# Mutating an antibody Fv against a bacterial DUF4160 protein

The target was a bacterial DUF4160 domain-containing protein, possibly just one domain of it. The site combined strands, loops and the start of a helix, with exposed glutamates beside hydrophobic side chains.

Target sequence: MFSSFDGVRIYIYPRDHNPAHFHAYYAEYEALINSRTLEIMVGELPGKQLKRVLKWAGLVQNELLDEFIRLQQL

Starting Fv: VH: EVQLVESGGGLVQPGGSLRLSCAASGFTFSKYAMHWVRQATGKGLEWVSGISFSGRASYPDSVKGRFTISRENAKNSLYLQMNSLRAGDTAVYYCARVYIYSSYSYSTFDVWGQGTTVTVSS VL: DIQMTQSPSTLSASVGDRVTITCRASQSIDDYLAWYQQKPGKAPKLLIYKASSLFSGVPSRFSGSGSGTEFTLTISSLQPDDFATYYCKQYYDSYTFGQGTKVEIK

Here is the predicted structure of the unmutated complex.
């Protein structure tokens, strides 16, 4: 688990597909979010949690990208 | 062309069961969250159930425990199993796709099927 | 639950009129609001998402505005194809539709 806040859980996995992305889970909702563009690639989140995730991701965007790249090299 | 086609509606007695299907085409079904929305005659729209791309289901209290949403990604198909049906479940049932667009993507229903009618009557 | 209230419930208008429909949320939903058009016997069609963004293929006479708790859908010059029922939907916390606004020919 990369981060957790407000009932949201953030994961970045090894041997995952491109482009660089992270997984966000909230209750029964899940989404894959592009780490470069911060756009949802797959799935959905409620607007409240999506807003919180995008605000947080904007602050740590380089760390999200670096961790994705590092995990694909393992 | 993106299409959703509902089927399986019909007349059923109170307490009965019915299974609705939604056939999807023209897009990669396995990447999209899907929902059921219903509308009683002359009434507004009511969200009934949602399912994530990997099968995580959600329900409002009005149908929880009676309805089960499911999907078969290999068959591009969405289902709604409705049990313990009541007169208040009489409606047109739509399936809808959650499509993700442009920057700061939006979780909203962009494509709807034509609907299938469920009538719960003695 | 976030309640969505539309006004008016019914609106009579003539071709060429400017039409405004209001949707009010019981608490702030920021701009996570969509507008749908529905004709009798047909499924709803998405018009506006994120309060003000026009969905692909929707005529430019449709526009949306607002944030927080109060939102409007405007049709700048009503056309015959626009006589329908219009619904707002919040997607800030789960999904809730407004009760609808029917736009009828005067």
């Amino acid at each position: 688990m990369f981060s957790s806040f407000d009932g949201v859980r953030i994961y970045i996995y090894p041997r995952d597909h491109n482009p660089a992305h992270f997984h966000a889970y909230y209750a029964e909702y899940e989404a894959l979010i592009n780490s470069r563009t911060l756009e949802i690639m797959v799935g959905e989140l409620p607007g409240k949690q999506l807003k919180r995730v995008l605000k947080w991701a904007g602050l740590v965007q380089n760390e999200l990208l670096d961790e994705f790249i590092r995990l694909q090299q393992l | 062309e993106v299409q959703l086609v509902e089927s399986g509606g019909g007349l059923v007695q109170p307490g009965g069961s019915l299974r609705l299907s939604c056939a999807a085409s023209g897009f990669t079904f396995s990447k999209y969250a899907m929902h059921w929305v219903r509308q009683a005659t002359g009434k507004g729209l009511e969200w009934v159930s949602g399912i994530s791309f990997s099968g995580r289901a959600s329900y409002p209290d009005s149908v929880k425990g009676r309805f089960t949403i499911s999907r078969e990604n290999a068959k591009n198909s969405l289902y709604l199993q409705m049990n313990s049906l009541r007169a208040g479940d009489t409606a047109v049932y739509y399936c809808a796709r959650v499509y993700i667009y442009s920057s700061y993507s939006y979780s909203t229903f962009d494509v709807w099927g034509q609907g299938t009618t469920v009538t719960v009557s003695s | 639950d976030i309640q969505m209230t539309q006004s008016p419930s019914t609106l009579s208008a003539s071709v060429g009129d400017r039409v405004t429909i209001t949707c009010r949320a019981s608490q702030s939903i920021d701009d996570y609001l969509a507008w749908y058009q529905q004709k009798p016997g047909k499924a709803p069609k998405l018009l506006i998402y994120k309060a003000s963004s026009l969905f692909s293929g929707v005529p430019s006479r449709f526009s949306g505005s607002g944030s927080g708790t109060e939102f409007t859908l405007t049709i700048s010059s009503l056309q015959p194809d626009d006589f329908a029922t219009y619904y707002c939907k919040q997607y800030y916390d789960s999904y809730t539709f407004g009760q609808g606004t029917k736009v009828e020919i005067k």

Heavy and light chain residues carry the prefixes H: and L:, while target residues have none. Numbering runs sequentially along each chain, not by an antibody scheme. All structures and binding changes here came from computation, not experiment.

Initially, CDR-H2 lay over E30 and V42, CDR-H3 ran along I40, and the light chain met the helix at G47, K48 and K51. Both chains contacted the loop residue E44. Each variant was compared with the template, meaning the best design up to that point.

## H:I100D/H:Y104R/L:Y95H

In CDR-H3, H:I100 rested against I40 and H:Y104 had no lasting contact. In CDR-L3, L:Y95 hydrogen-bonded to E44. Predicted binding was weaker. The model could not place this variant reliably, leaving the cause open, though aspartate is a poor chemical match for I40.

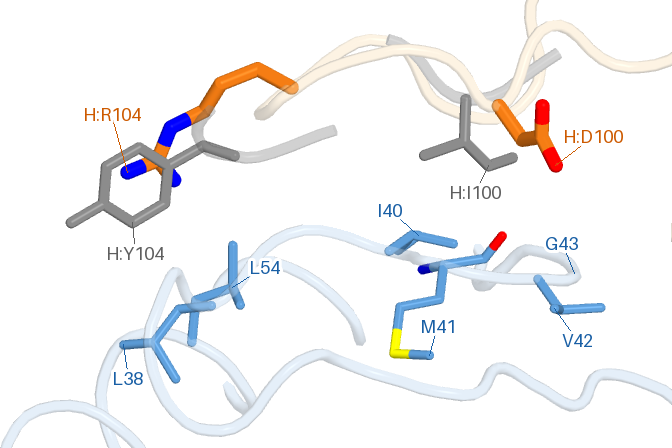
H:I100D and H:Y104R near I40, M41 and V42, with old side chains in gray, new ones in orange and target residues in blue. In every panel, a dashed line is a polar contact in that particular model; the discussion ignores those that don't recur across predictions.

## H:S54T/H:S105T/L:Y95D

H:S54 hydrogen-bonded to E30, H:S105 to the I40 backbone, and L:Y95 to E44. The variant was far less likely to bind, by the model. No dependable pose emerged. An aspartate facing E44 might have been repelled, but the threonines could also have contributed.

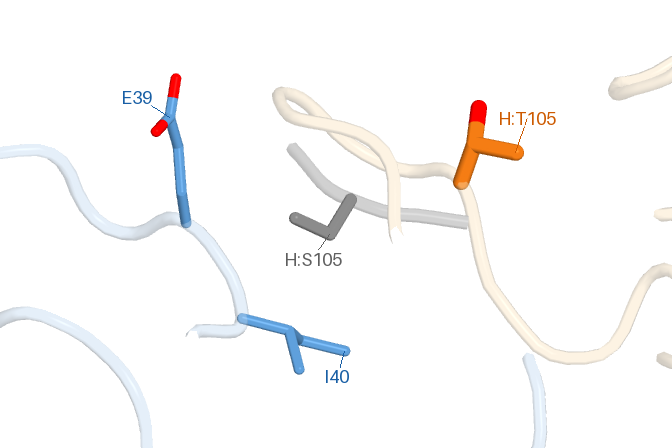
H:S105T beside E39 and I40.

## L:Y95H

This mutation alone replaced the tyrosine that hydrogen-bonded to E44. It was predicted to impair binding, and the pose became uncertain. Perhaps the shorter histidine could not hold E44 in these surroundings.

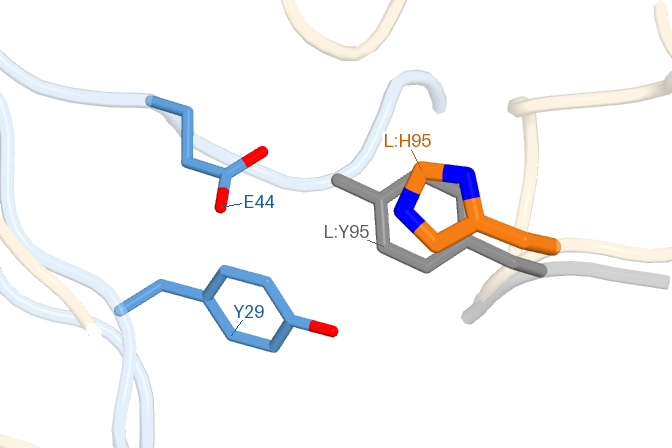
L:Y95H with Y29 and E44.

## H:S58R/H:Y106N/H:S107G

H:S58 in CDR-H2 only grazed E28, H:Y106 had no stable contact, and H:S107 hydrogen-bonded to E44. The modelled interaction got much stronger, and this variant became the template.

H:R58 formed a salt bridge with E44 and lay against E28 and Y29. H:N106 hydrogen-bonded to the backbone of G43 and L45 while contacting I40, E44 and L50. H:G107 gave up the serine's bond. A positive charge among glutamates and a compact amide against exposed backbone both made chemical sense, but their shares could not be separated here.

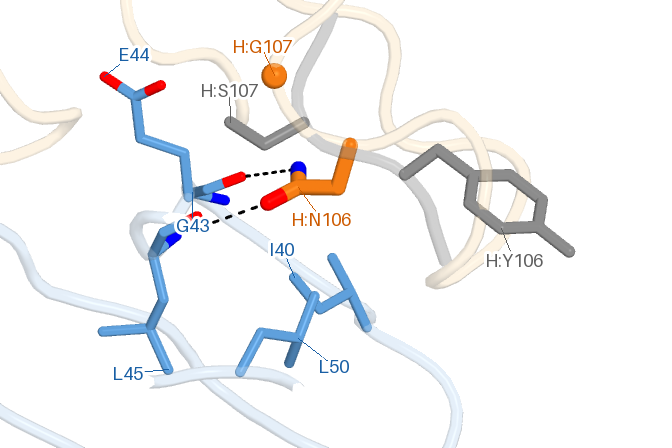
H:Y106N and H:S107G among I40, G43, E44, L45 and L50.

## L:Y32F

L:Y32 in CDR-L1 lay against G47 and K51. Removing its hydroxyl left predicted binding essentially unchanged, and the template stayed. Phenylalanine kept both contacts, suggesting that the ring did most of the work.

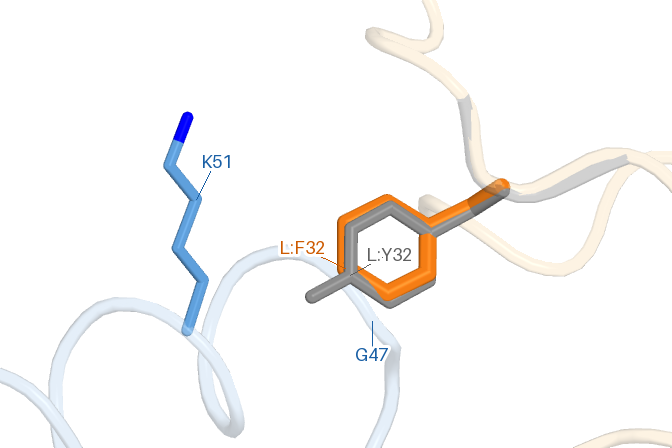
L:Y32F against G47 and K51.

## H:N106I

H:N106 bonded to the G43 and L45 backbone and contacted I40, E44 and L50. Isoleucine was expected to reduce affinity sharply. It still touched I40 and E44 but lost L50 and the hydrogen bonds. Despite similar size, a hydrocarbon apparently could not replace an amide that satisfied the loop's polar backbone.

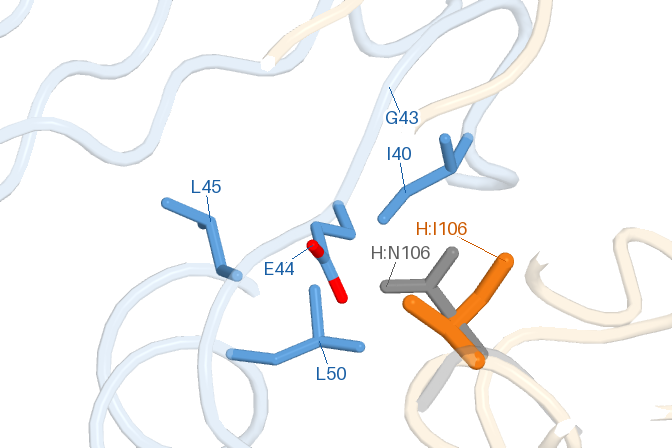
H:N106I with I40, L50 and the G43–L45 loop.

## H:I100K/L:Y32H/L:Y91F

H:I100 now only brushed I40, M41 and G43. L:Y32 covered G47 and K51, and L:Y91 made a backbone hydrogen bond with G47. Predicted binding was much weaker.

H:K100 reached the M41 backbone, L:H32 bonded to G47 but left K51, and L:F91 kept its backbone bond. H:K31 and H:N106 both lost their bonds to G43, so a disturbed grip on the loop may have outweighed the new contacts.

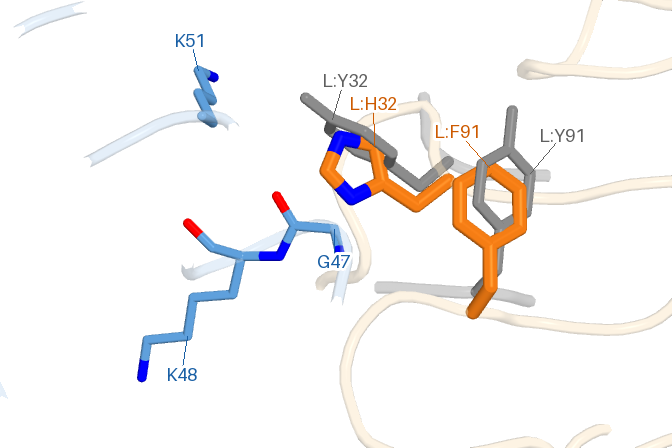
L:Y32H and L:Y91F near G47, K48 and K51.

## H:N106K

Lysine replaced the asparagine that held the G43 and L45 backbone. By the model, this made the Fv much less likely to bind. H:K106 contacted only I40, including its backbone, while H:K31 lost V42 and G43 and H:A33 lost E44. Lysine can donate hydrogen bonds, but was probably too long to make those of asparagine.

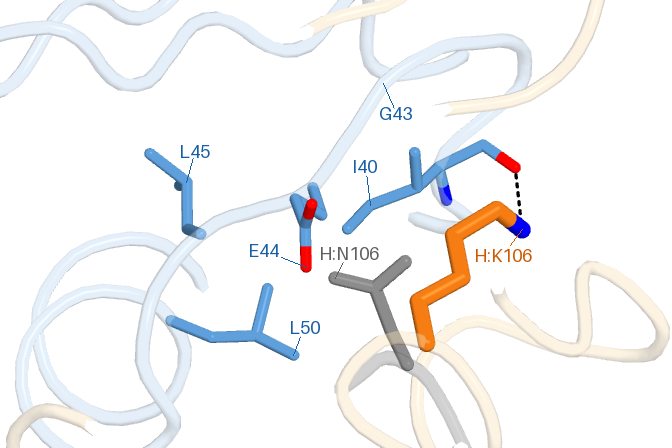
H:N106K with I40, G43, E44, L45 and L50.

## H:S102P/L:D30Y/L:Y92L

H:S102 skimmed E39, and L:D30 formed a salt bridge with K51. L:Y92 leaned on K48 and bonded backbone to backbone with G47 and K48. Together, the mutations were predicted to impair binding. Proline and leucine preserved the old contacts, whereas L:Y30 hardly reached K51. The missing salt bridge was a plausible cause, though it was not tested alone.

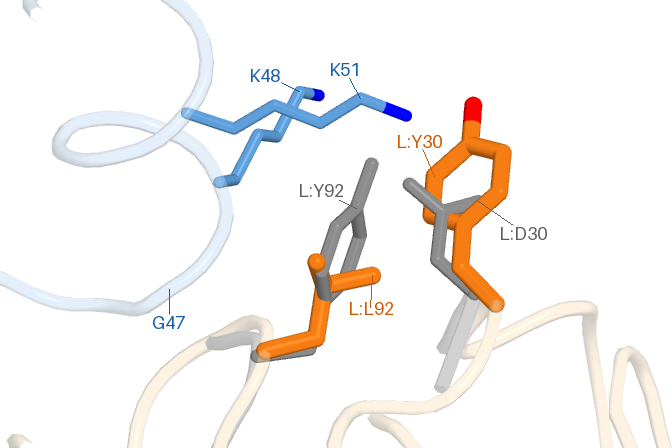
L:Y92L and L:D30Y beside G47, K48 and K51.

## L:Y95H

L:Y95 still hydrogen-bonded to E44, now in a template containing H:R58, H:N106 and H:G107. Histidine was expected to enhance affinity and was carried forward.

L:H95 kept the bond to E44, so the contacts alone did not explain the gain. The same mutation had weakened predicted binding in the starting Fv. Possibly the remodelled surroundings of E44 now suited a smaller ring.

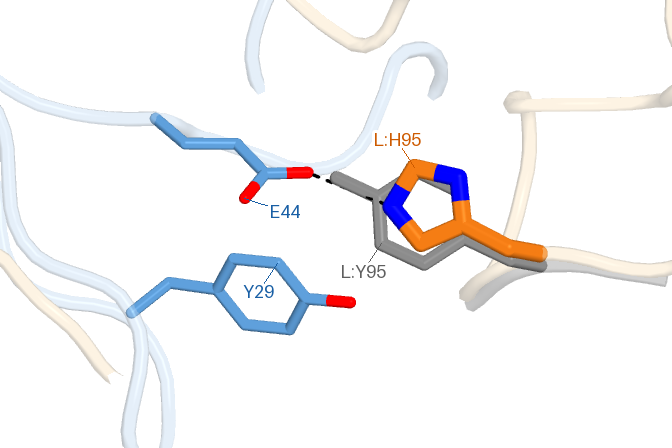
L:Y95H next to Y29 and E44.

## H:Y99M/H:Y101G/H:S103T

Within CDR-H3, H:Y99 had no persistent contact, H:Y101 paired its backbone with that of I40, and H:S103 lightly touched I40, L50 and L54. Predicted binding was stronger, making this the new template.

H:M99 remained without steady contact, and H:G101 kept the backbone bond. H:T103 settled against I40 and L54, while H:R56 gained a salt bridge with E30. Threonine's extra methyl may have suited the hydrophobic patch, although no mutation was isolated.

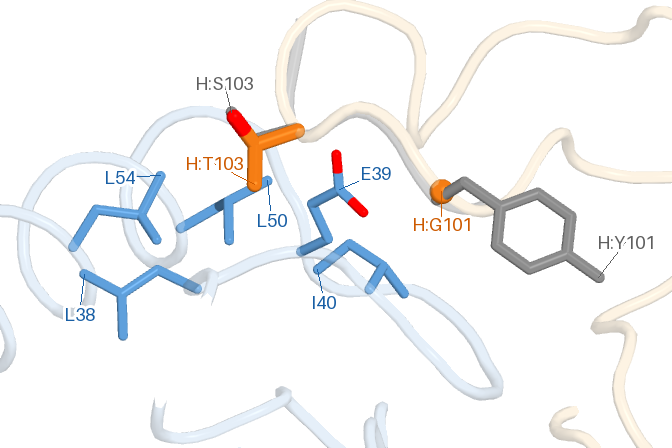
H:S103T and H:Y101G near E39, I40, L50 and L54.

## H:F53R/H:T103D/L:D93T

H:F53 covered E30, L32, V42 and G43, H:T103 sat on I40 and L54, and L:D93 grazed P46. The modelled interaction got far weaker.

The pose shifted: H:D103 paired with R36, H:R53 brushed Q73, and L:T93 brushed H17. H:S52 and H:R56 lost their bonds to E30. Putting charges on both hydrophobic patches probably destabilized the original placement.

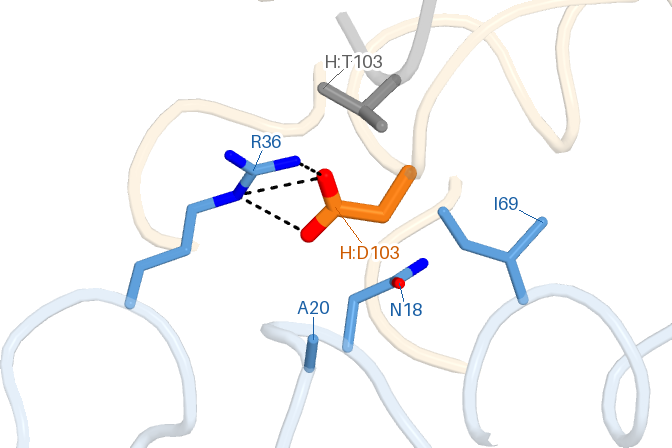
H:T103D near N18, A20, R36 and I69, with the old binder laid onto the new pose.

## H:T103Q

H:T103 contacted I40 and L54. Glutamine was predicted to make no real difference to binding, so threonine stayed. H:Q103 kept L54 but lost I40, while H:N106 picked up L50. The position seemed to tolerate a longer neutral side chain.

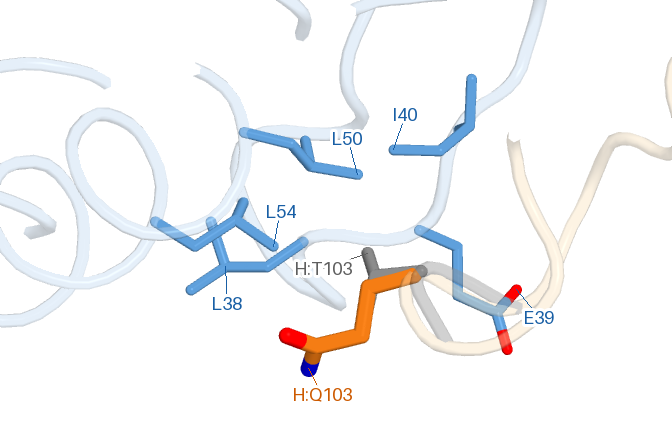
H:T103Q near I40, L50 and L54.

## H:I100W/L:Y32W/L:Y92A

H:I100 touched I40. L:Y32 covered G47 and K51 and bonded to the G47 backbone, while L:Y92 held G47 and K48. This combination was expected to reduce affinity greatly. No trustworthy pose was found, so crowding by the tryptophans and lost packing at K48 remained only guesses.

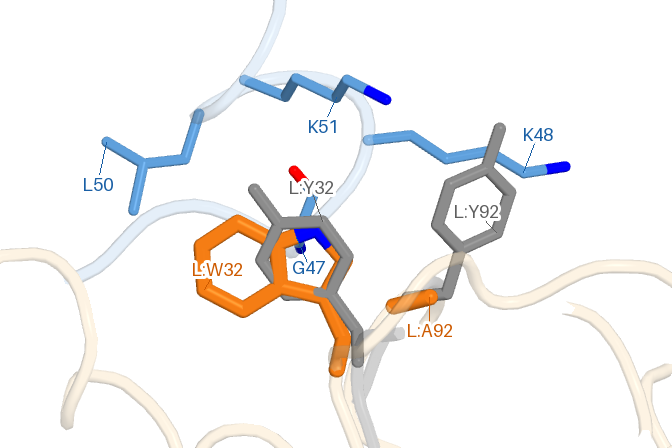
L:Y32W and L:Y92A near G47, K48, L50 and K51.

## H:S54G/H:G101D/L:Y91F

H:S54 hydrogen-bonded to E30, while H:G101 and L:Y91 made backbone bonds to I40 and G47, respectively. The model rated this variant far less likely to bind.

Both backbone bonds survived, H:G54 reached E30 through its own backbone, and L:F91 gained contacts with Y29 and E44–P46. However, the H:R56–E30 salt bridge, the H:K31–G43 bond and H:I100's contact with I40 disappeared. Losing the serine hydroxyl or adding negative charge near E39 may have loosened the heavy chain.

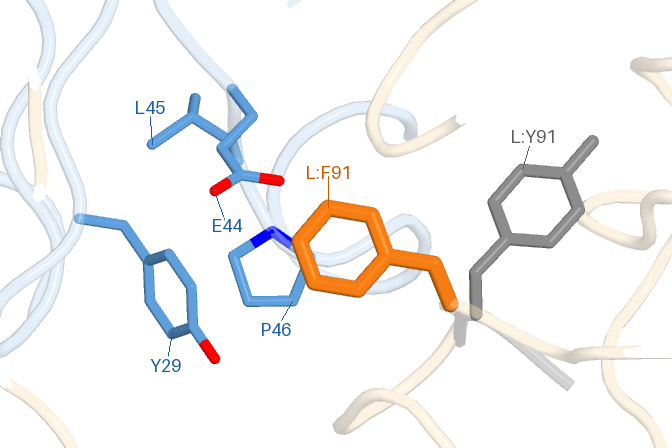
L:Y91F among Y29, E44, L45 and P46.

## H:F53L/L:Y92L/L:D93M

H:F53 spanned E30, L32, V42 and G43. L:Y92 held G47 and K48, and L:D93 just reached P46. Predicted binding was much weaker. L:L92 kept the backbone bonds and L:M93 added contact with K48, but H:L53 lost L32 and G43. Leucine may have covered the strands less well than a flat ring, though removing an aspartate near K48 could also have mattered.

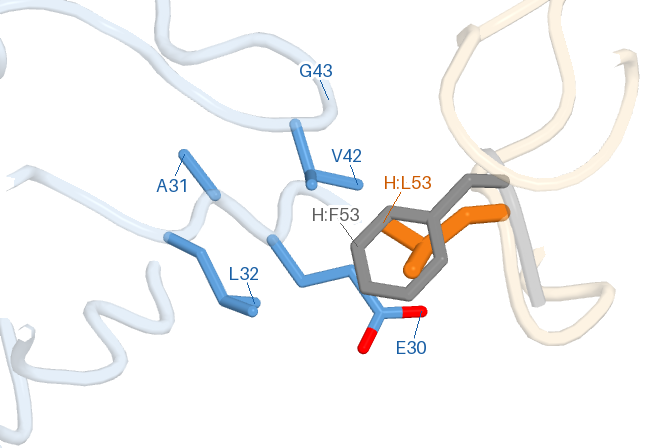
H:F53L over E30, L32, V42 and G43.

## H:F53Y/H:I100Y/H:G107R

H:F53 lay across E30, L32, V42 and G43, H:I100 met I40, and H:G107 scarcely touched E44. These mutations were predicted to impair binding severely. The variant could not be positioned with confidence. Every replacement was larger, so crowding was plausible, particularly where arginine replaced glycine.

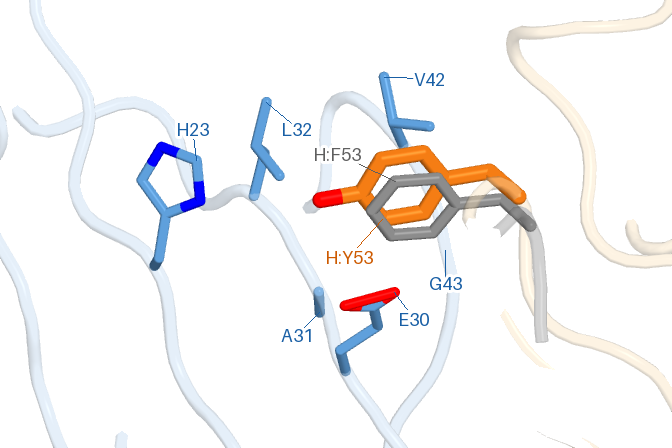
H:F53Y near H23, E30, L32, V42 and G43.

## H:R58N/H:N106R/L:D93K

H:R58 paired with E44 and contacted E28 and Y29, H:N106 held I40 and the G43 and L45 backbone, and L:D93 skimmed P46. The modelled interaction got much weaker, with no reliable pose. The variant had removed both the arginine that paired with E44 and the backbone-binding amide, and either loss might have been responsible.

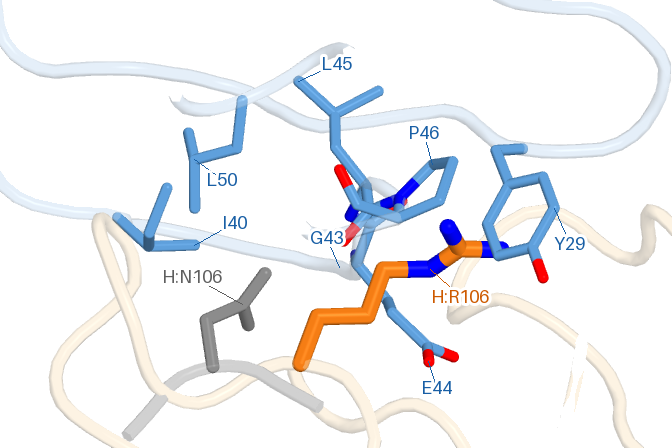
H:N106R near I40 and G43–P46, with the variant laid onto the earlier design's pose.

## The final design

The best design carried H:S58R/H:Y99M/H:Y101G/H:S103T/H:Y106N/H:S107G/L:Y95H. Its predicted binding was far stronger than that of the starting Fv, and its interface was modelled confidently.

Final Fv: VH: EVQLVESGGGLVQPGGSLRLSCAASGFTFSKYAMHWVRQATGKGLEWVSGISFSGRARYPDSVKGRFTISRENAKNSLYLQMNSLRAGDTAVYYCARVMIGSTYSNGTFDVWGQGTTVTVSS VL: DIQMTQSPSTLSASVGDRVTITCRASQSIDDYLAWYQQKPGKAPKLLIYKASSLFSGVPSRFSGSGSGTEFTLTISSLQPDDFATYYCKQYYDSHTFGQGTKVEIK

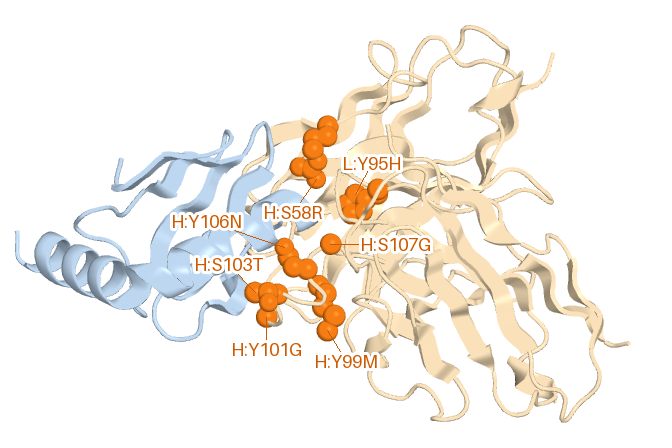
The final complex, with the target in pale blue, the binder in pale orange and side chains that differ from the start as orange spheres.

## What this target wants from a binder

The predictions favored a close polar fit around the G43–L45 loop. The clearest preference was asparagine at H:106, whose short amide bonded to the backbone where isoleucine and lysine did not. E44 was held by H:R58, H:H35 and L:H95, with histidine at L:95 favored only after the heavy chain changes.

On the strands, the favored design placed H:F53 over L32 and V42, and surrounded E30 with H:S52, H:S54 and H:R56. I40 took hydrophobic contact from H:I100 and a backbone bond from H:G101. Neutral threonine or glutamine at H:103 covered L54. At the helix, the model accepted tyrosine or phenylalanine at L:32, alongside L:D30 opposite K51 and backbone bonds from L:Y91 and L:Y92.

The predictions argued against hydrophobic or long basic replacements at H:106. More tentatively, since these came only in combinations, they disfavored charge on the hydrophobic patches, aspartate facing E44, added bulk at H:100 or H:107, and giving up H:F53 or the K51 salt bridge.